User: The target is a GIY-YIG nuclease family protein from unclassified Colwelliaceae.

Target sequence: MINCAVYILTNKKHGTLYIGATRDLPRRIDQHHLQAIDCFTSKYNLRTLVYYQLCDHFYVALTREKQLKNWRRQWKINLIEEDNPDWLDLSSHFA

Starting antibody Fv, with heavy (HC) and light (LC) chains each numbered sequentially: VH: EVQLVQSGGGLVKPGGSLRLSCAASGIPLPFFGTSWVRQAPGKGLEWVSVINPDGETSYADSVKGRFTISRDNSKNTLYLQMNSLRAEDTAVYYCARVKGSQTDLGVFAYWGQGTLVTVSS VL: DIQMTQSPSSLSASVGDRVTITCRASQSISNYLNWYQQKPGKAPKLLIYAASNLQSGVPSRFSGSGSETEFTLTISSLHPDDFATYYCQQSYRSSPITFGQGTKVEIK

Co-folded model of the target and the binder:
Amino acid sequence: MINCAVYILTNKKHGTLYIGATRDLPRRIDQHHLQAIDCFTSKYNLRTLVYYQLCDHFYVALTREKQLKNWRRQWKINLIEEDNPDWLDLSSHFA
Amino acid sequence: EVQLVQSGGGLVKPGGSLRLSCAASGIPLPFFGTSWVRQAPGKGLEWVSVINPDGETSYADSVKGRFTISRDNSKNTLYLQMNSLRAEDTAVYYCARVKGSQTDLGVFAYWGQGTLVTVSS
Amino acid sequence: DIQMTQSPSSLSASVGDRVTITCRASQSISNYLNWYQQKPGKAPKLLIYAASNLQSGVPSRFSGSGSETEFTLTISSLHPDDFATYYCQQSYRSSPITFGQGTKVEIK
Repeated sequence: MINCAVYILTNKKHGTLYIGATRDLPRRIDQHHLQAIDCFTSKYNLRTLVYYQLCDHFYVALTREKQLKNWRRQWKINLIEEDNPDWLDLSSHFA
Repeated sequence: EVQLVQSGGGLVKPGGSLRLSCAASGIPLPFFGTSWVRQAPGKGLEWVSVINPDGETSYADSVKGRFTISRDNSKNTLYLQMNSLRAEDTAVYYCARVKGSQTDLGVFAYWGQGTLVTVSS
Repeated sequence: DIQMTQSPSSLSASVGDRVTITCRASQSISNYLNWYQQKPGKAPKLLIYAASNLQSGVPSRFSGSGSETEFTLTISSLHPDDFATYYCQQSYRSSPITFGQGTKVEIK
């Protein structure tokens, strides 16, 4: 079962961006919606999943998370908008 | 504004060399798998080579030992060094970048405009 | 190497027709099958990835189905913009990645 992922959360279109990595993306997104796991995302209401990439192994997700955290903001926006130009919540992919 | 702009094609004699370039803008190439795909005149598409995000490379048997794929991260540019060129290498060469949301190295969501390489006496 | 065989090699159709193109793999490739459209003088354009997922910006009249060795691209109602050559491509094996020979869709 491939659930490892690197992902991006936001609070609104072109809002604050949060980069994360996880071994279980559906479970992690549920935790963010409940505001249970991180003060930063809770403080800024960062709950909308706007990008993710499933990875075969967690170490790949961590490496990609590190890359994305070093990117310019505009590059992250461009990545989101490649497949999600309207910044829709992609958590519906797991319903 | 993600774009792949190609250069470096032309006419070359058999046994000669050329280097193709594919400059990306709007997003860093090292995050993605990137490939060269070629199309001989009037023929279909043929994959040539890939470089993975981790830097691993693979080549089609028809070009192994003659072609080298590489990437310059500071210029955000993909290269194909082609040596010992043959008439059958005549084709339009495309660079192609994989889809950002997929781990599959072969989902080519973005393509350069193509560069013609002609190998002729 | 995984051989990809498209059927038919060419077809003639009228605007509004339902068009079906078939792609057969020489071995199972799960759902690692992608479809591209190419017009003369232009680079290929991704239409469908992972057998059935529509690429962003592609009209919903395009759909893909199949798995393992048999795959189908369907255009539910042909538009003038759809006259082109279509390629299937497997990405199950990355060395080499292989394409079908193409299917040319022409105006009748």

Expert: All structures and outcomes here are computed predictions, and none has been tested experimentally.

User: Is HC Pro30 to Asp affinity-enhancing, affinity-reducing or neutral?

Expert: It is predicted to enhance affinity, and becomes the current lead. Both residues only graze target Gln67 from CDR-H1, so the local contacts don't explain the gain. Farther away, HC Thr103 now rests against target Gln53.

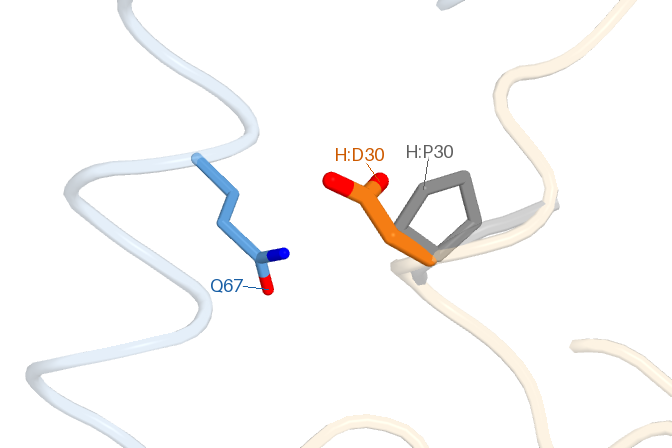
HC Pro30 to Asp beside target Gln67, with the old side chain gray, the new one orange and the target blue. These views use one predicted model apiece and draw its polar contacts as dashes; the text goes by what most predictions agree on, which may be fewer bonds.

User: True or false: HC Pro28 to Phe with HC Thr103 to Leu would outperform the current lead.

Expert: False; it is predicted to bind far worse. Phe28 still meets target Trp71 and Trp75, while Leu103 trades target Gln53 for Leu54. HC Ile27 loses target Leu79, and HC Gly100 loses a backbone hydrogen bond to target Gln53. Proline may help shape CDR-H1, but either swap could be responsible.

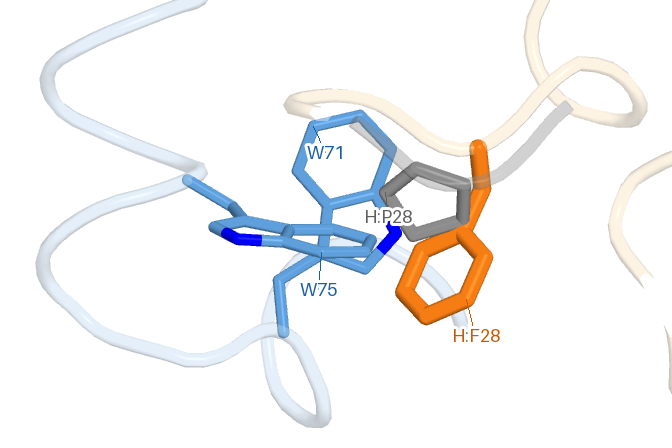
HC Pro28 to Phe beside target Trp71 and Trp75.

User: Would HC Pro28 to Arg with HC Ser101 to Thr keep, gain or lose binding?

Expert: It is expected to lose a great deal. Arg28 stays against the same tryptophans, and Thr101 keeps the hydrogen bond to target Asp83 while adding contact with target Tyr51. HC Phe32 reaches target Trp71, but HC Ile27 again loses target Leu79. That repeat suggests the rigid proline positions its neighbor, though neither variant isolates it.

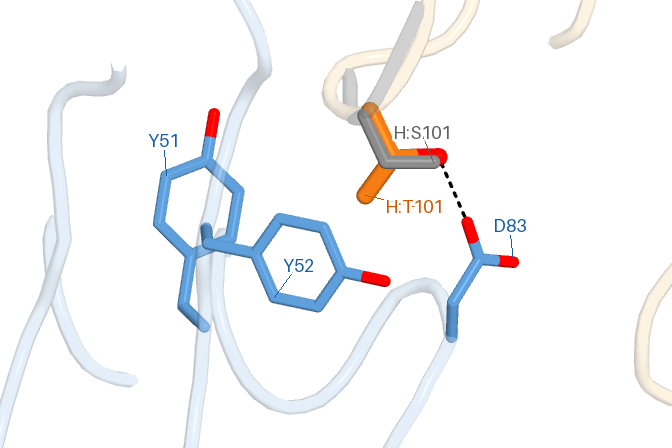
HC Ser101 to Thr with target Tyr51, Tyr52 and Asp83.

User: Does LC Asn53 to Ser with LC Ser91 to Gly leave binding unchanged?

Expert: No, predicted binding goes up, and both swaps join the current lead. Neither position holds a steady target contact before or after. HC Asp104 comes near the like-charged target Asp56, and HC Gly100 loses its backbone bond to target Gln53, so the contacts don't account for the improvement.

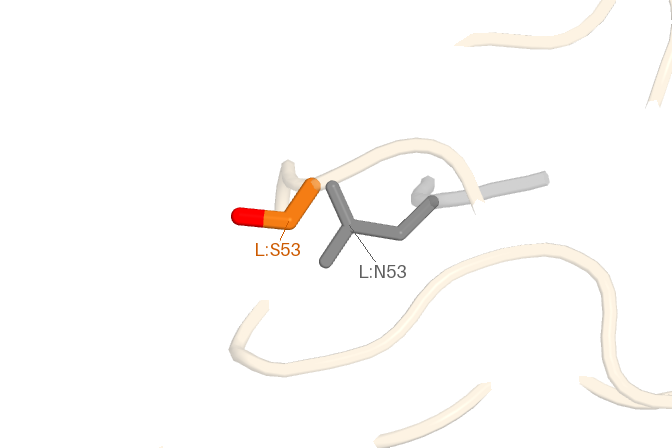
LC Asn53 to Ser, with no target residue near enough to draw.

User: True or false: HC Ile27 to Val with HC Gly33 to Ser would favor binding.

Expert: True, according to the prediction, and both are carried forward. The smaller Val27 keeps isoleucine's contacts with target Trp71, Asn78 and Leu79 but gives up Glu82. Position 33 has no lasting target contact either way. Valine may fit this largely hydrophobic patch more neatly, or serine may steady the loop.

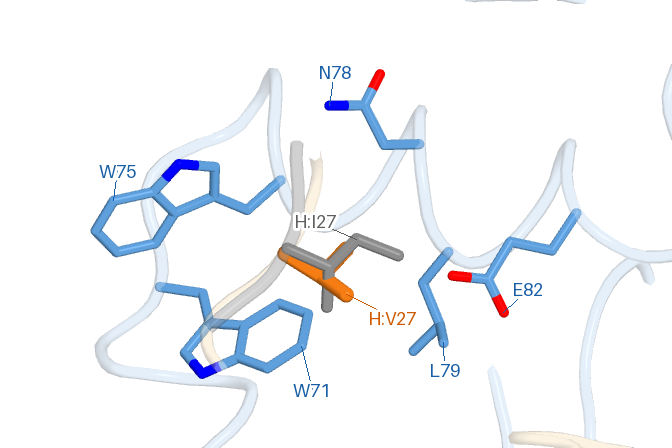
HC Ile27 to Val among target Trp71, Trp75, Asn78, Leu79 and Glu82.

User: Which way does HC Phe31 to Trp with LC Ser56 to Lys shift affinity?

Expert: Downward; predicted affinity drops. Like phenylalanine, Trp31 nestles among target Arg64, Gln67, Leu68, Trp71 and Leu79, and it adds contact with target Val6 and a hydrogen bond to target Tyr51. Lys56 bonds to the target Glu82 backbone, whereas serine brushes Asp83. HC Asp30 gains a hydrogen bond to target Gln67, while HC Asp104 loses target Leu54. The larger ring may crowd its pocket, though the lysine could share the blame.

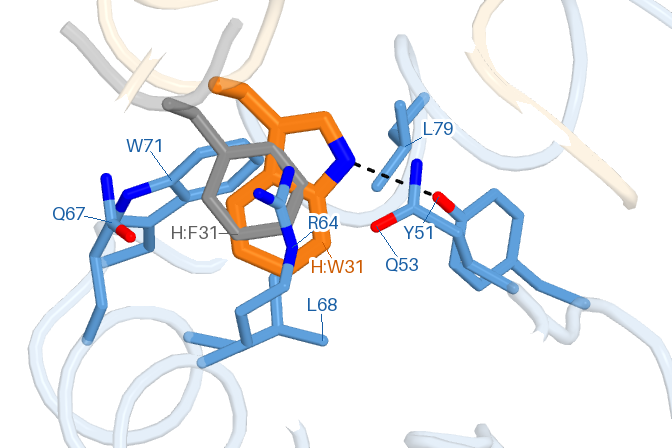
HC Phe31 to Trp among target Tyr51, Gln53, Arg64, Gln67, Leu68, Trp71 and Leu79.

User: Classify HC Gly26 to Arg with LC Arg93 to Ala: enhancing, reducing or neutral?

Expert: Neutral in predicted affinity, so the current lead stays. Arg26 keeps glycine's backbone hydrogen bond to target Asn78 and adds side-chain bonding and packing there. Ala93 gives up faint contacts with target Ile2 and Asp56. The effects may be small or may cancel.

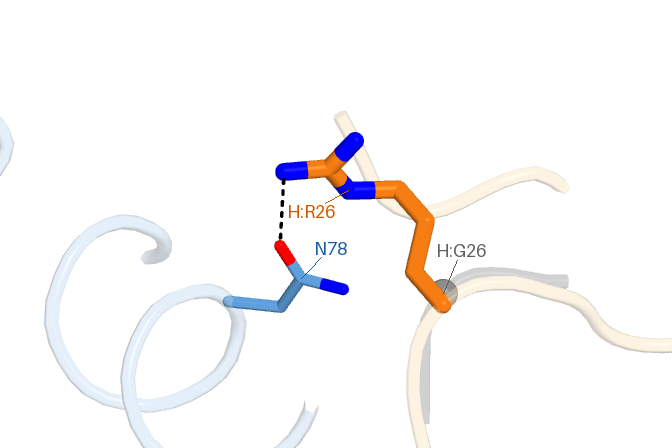
HC Gly26 to Arg beside target Asn78.

User: True or false: HC Gly26 to Ala alone would outperform the current lead.

Expert: False; they are predicted to tie. Alanine retains the backbone bond and leans on target Asn78, and HC Val27 picks up target Trp75, without evident benefit.

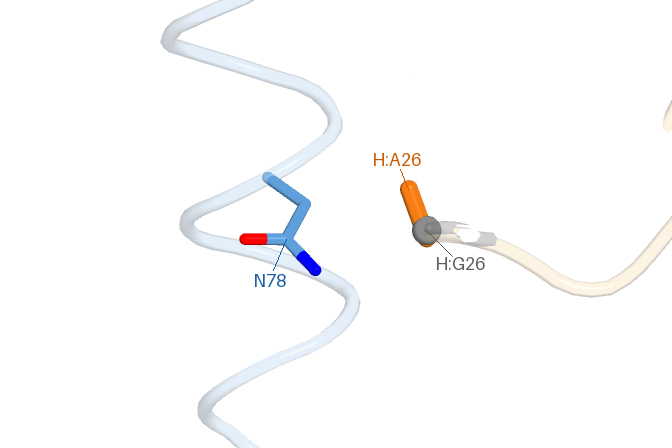
HC Gly26 to Ala beside target Asn78.

User: Would HC Gly26 to Ser keep, gain or lose binding?

Expert: It is expected to keep it, and glycine stays. Serine brings the same extra contacts as alanine. Every residue tried here bonds to target Asn78 through its backbone, which may be why the side chain matters little.

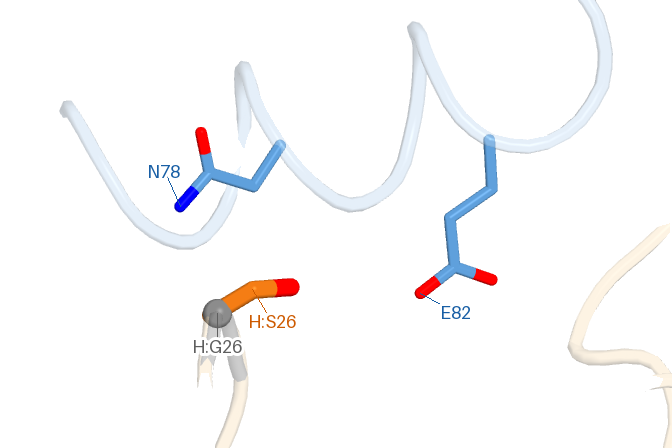
HC Gly26 to Ser with target Asn78 and Glu82.

User: Does HC Asp30 to Leu with HC Tyr110 to Asn leave binding unchanged?

Expert: No, modelled binding falls sharply. Position 30 still only skims target Gln67, but Asn110 hardly reaches target Glu82, which the tyrosine lies against. HC Val2 also loses that glutamate, and HC Val27 loses target Asn78 and Leu79. The missing ring is a plausible cause, although Leu30 may contribute.

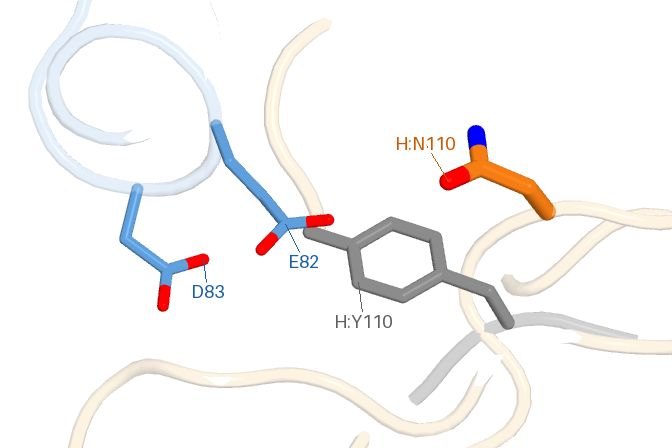
HC Tyr110 to Asn near target Glu82 and Asp83.

User: True or false: LC Ser56 to Ala with LC Arg93 to Lys would favor binding.

Expert: False; predicted binding is about the same, and neither is adopted. Alanine grazes target Asp83 as serine does, while lysine drops arginine's light touch on target Ile2 and Asp56. Both positions seem peripheral.

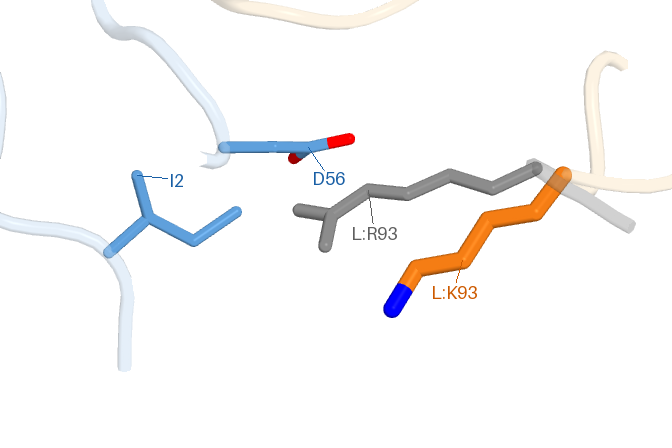
LC Arg93 to Lys with target Ile2 and Asp56.

User: Predict the direction in which HC Arg97 to Ala shifts affinity.

Expert: Downward, with a large predicted drop. Alanine removes the CDR-H3 salt bridge to target Glu82. HC Val2 loses that glutamate too, and HC Val27 parts from target Asn78 and Leu79. A new hydrogen bond from HC Tyr110 to target Glu82 doesn't compensate. The charge pair probably helps seat the surrounding residues on this target helix.

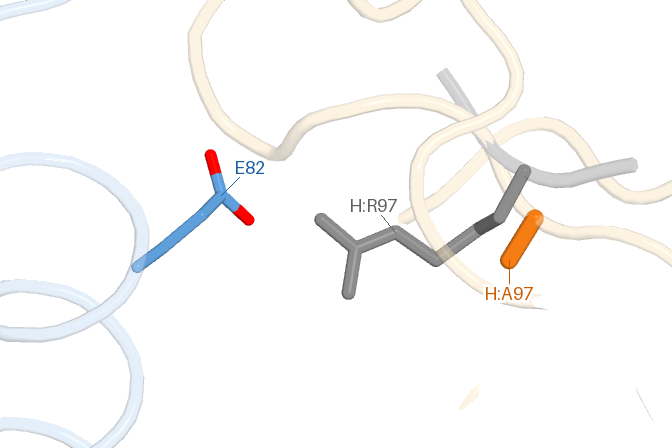
HC Arg97 to Ala beside target Glu82.

User: Is HC Arg97 to Met with HC Thr103 to Pro enhancing, reducing or neutral?

Expert: It is predicted to reduce affinity. Uncharged methionine also forfeits the salt bridge and the same HC Val2 and Val27 contacts. Pro103 presses on target Gln53, which threonine only brushes. HC Asp30 and Gly100 gain backbone bonds to target Gln67 and Glu82, respectively, and HC Phe32 meets target Trp71. These additions may soften the loss relative to alanine.

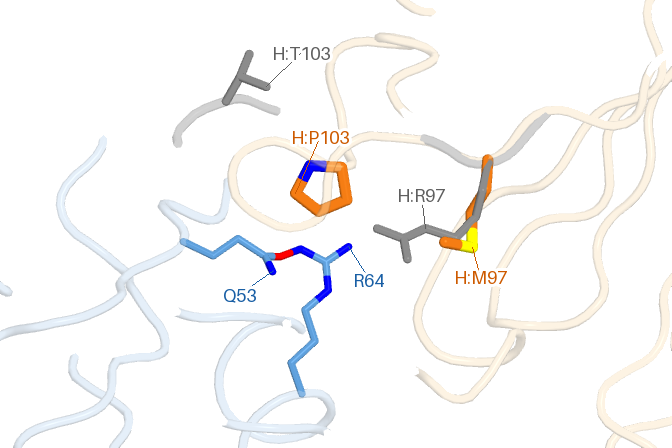
HC Thr103 to Pro and Arg97 to Met with target Gln53 and Arg64, the old binder overlaid on the new pose.

User: True or false: HC Phe31 to Gln would outperform the current lead.

Expert: False; it is predicted to do far worse. The variant has no reliable modelled placement, so its contacts can't be described. Polar glutamine presumably cannot replace the ring against hydrophobic target Leu68, Trp71 and Leu79.

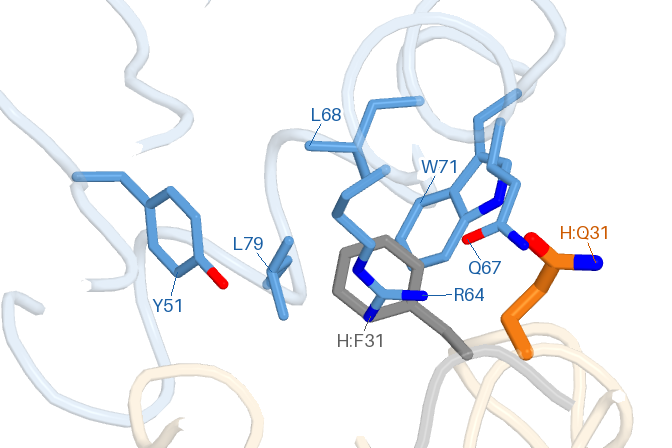
HC Phe31 to Gln with target Tyr51, Arg64, Gln67, Leu68, Trp71 and Leu79.

User: Would LC Ser56 to Gly keep, gain or lose binding?

Expert: It is expected to keep it, leaving the current lead in place. Serine's marginal contact with target Asp83 disappears and seems dispensable, while HC Lys99 settles against that aspartate.

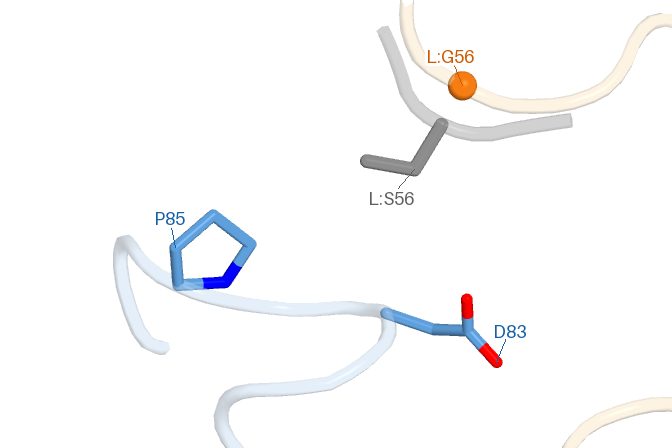
LC Ser56 to Gly near target Asp83 and Pro85.

User: Does HC Asp30 to Asn with HC Tyr110 to Phe leave binding unchanged?

Expert: Yes, predicted binding is essentially unchanged, and neither is carried forward. Asn30 still grazes target Gln67, and Phe110 covers target Glu82 as tyrosine does. This suggests that neither the charge at 30 nor the hydroxyl at 110 is essential.

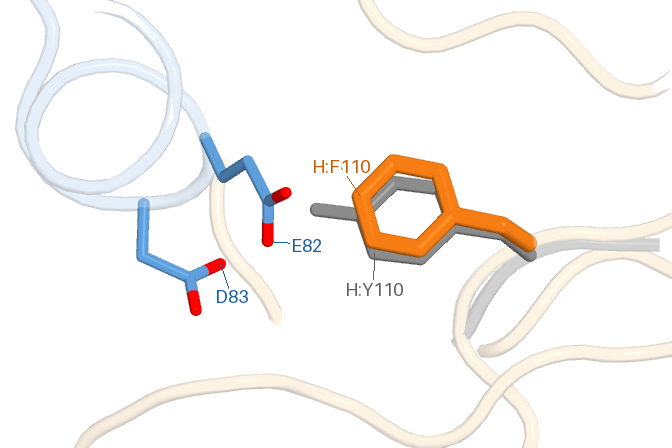
HC Tyr110 to Phe near target Glu82 and Asp83.

User: Which design is best overall?

Expert: The current lead, predicted to bind far better than the start. It carries HC Ile27 to Val, Pro30 to Asp and Gly33 to Ser, plus LC Asn53 to Ser and Ser91 to Gly.

Final sequence: VH: EVQLVQSGGGLVKPGGSLRLSCAASGVPLDFFSTSWVRQAPGKGLEWVSVINPDGETSYADSVKGRFTISRDNSKNTLYLQMNSLRAEDTAVYYCARVKGSQTDLGVFAYWGQGTLVTVSS VL: DIQMTQSPSSLSASVGDRVTITCRASQSISNYLNWYQQKPGKAPKLLIYAASSLQSGVPSRFSGSGSETEFTLTISSLHPDDFATYYCQQGYRSSPITFGQGTKVEIK

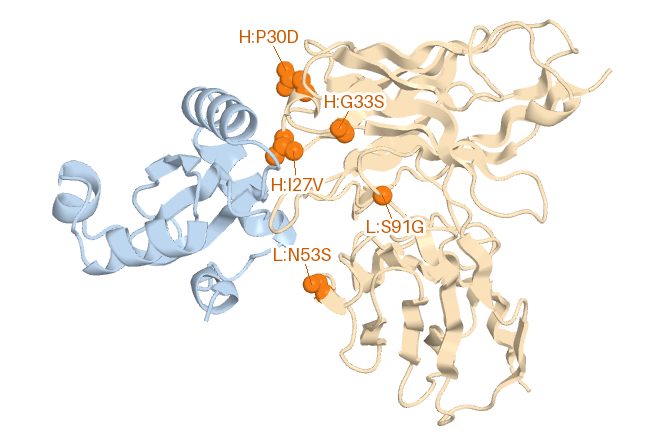
The final complex, with the target pale blue, the binder pale orange and side chains that differ from the start as orange spheres.

User: What does this target want from a binder?

Expert: The predictions favor a heavy chain that matches a hydrophobic patch and its acidic neighbors. In CDR-H1, Val27, Pro28, Phe31 and Phe32 supply nonpolar surfaces for target Leu68, Trp71, Trp75 and Leu79. In CDR-H3, positive Arg97 and Lys99 pair with target Glu82 and Asp83, supported by a hydroxyl at 101 and an aromatic ring at 110. HC Gly100 and Gln102, never varied, make backbone bonds to target Tyr51 and Tyr52.

The predictions argue most directly against removing HC Arg97 or replacing the ring at HC 31 with a polar side chain. Paired swaps also caution against enlarging HC Phe31, replacing HC Pro28 or losing the ring at HC 110. HC 26 and LC 93 appear tolerant, as does LC 56 for small residues. Extra contacts alone don't promise improvement: the predicted gains come with modest changes that leave the main interactions intact.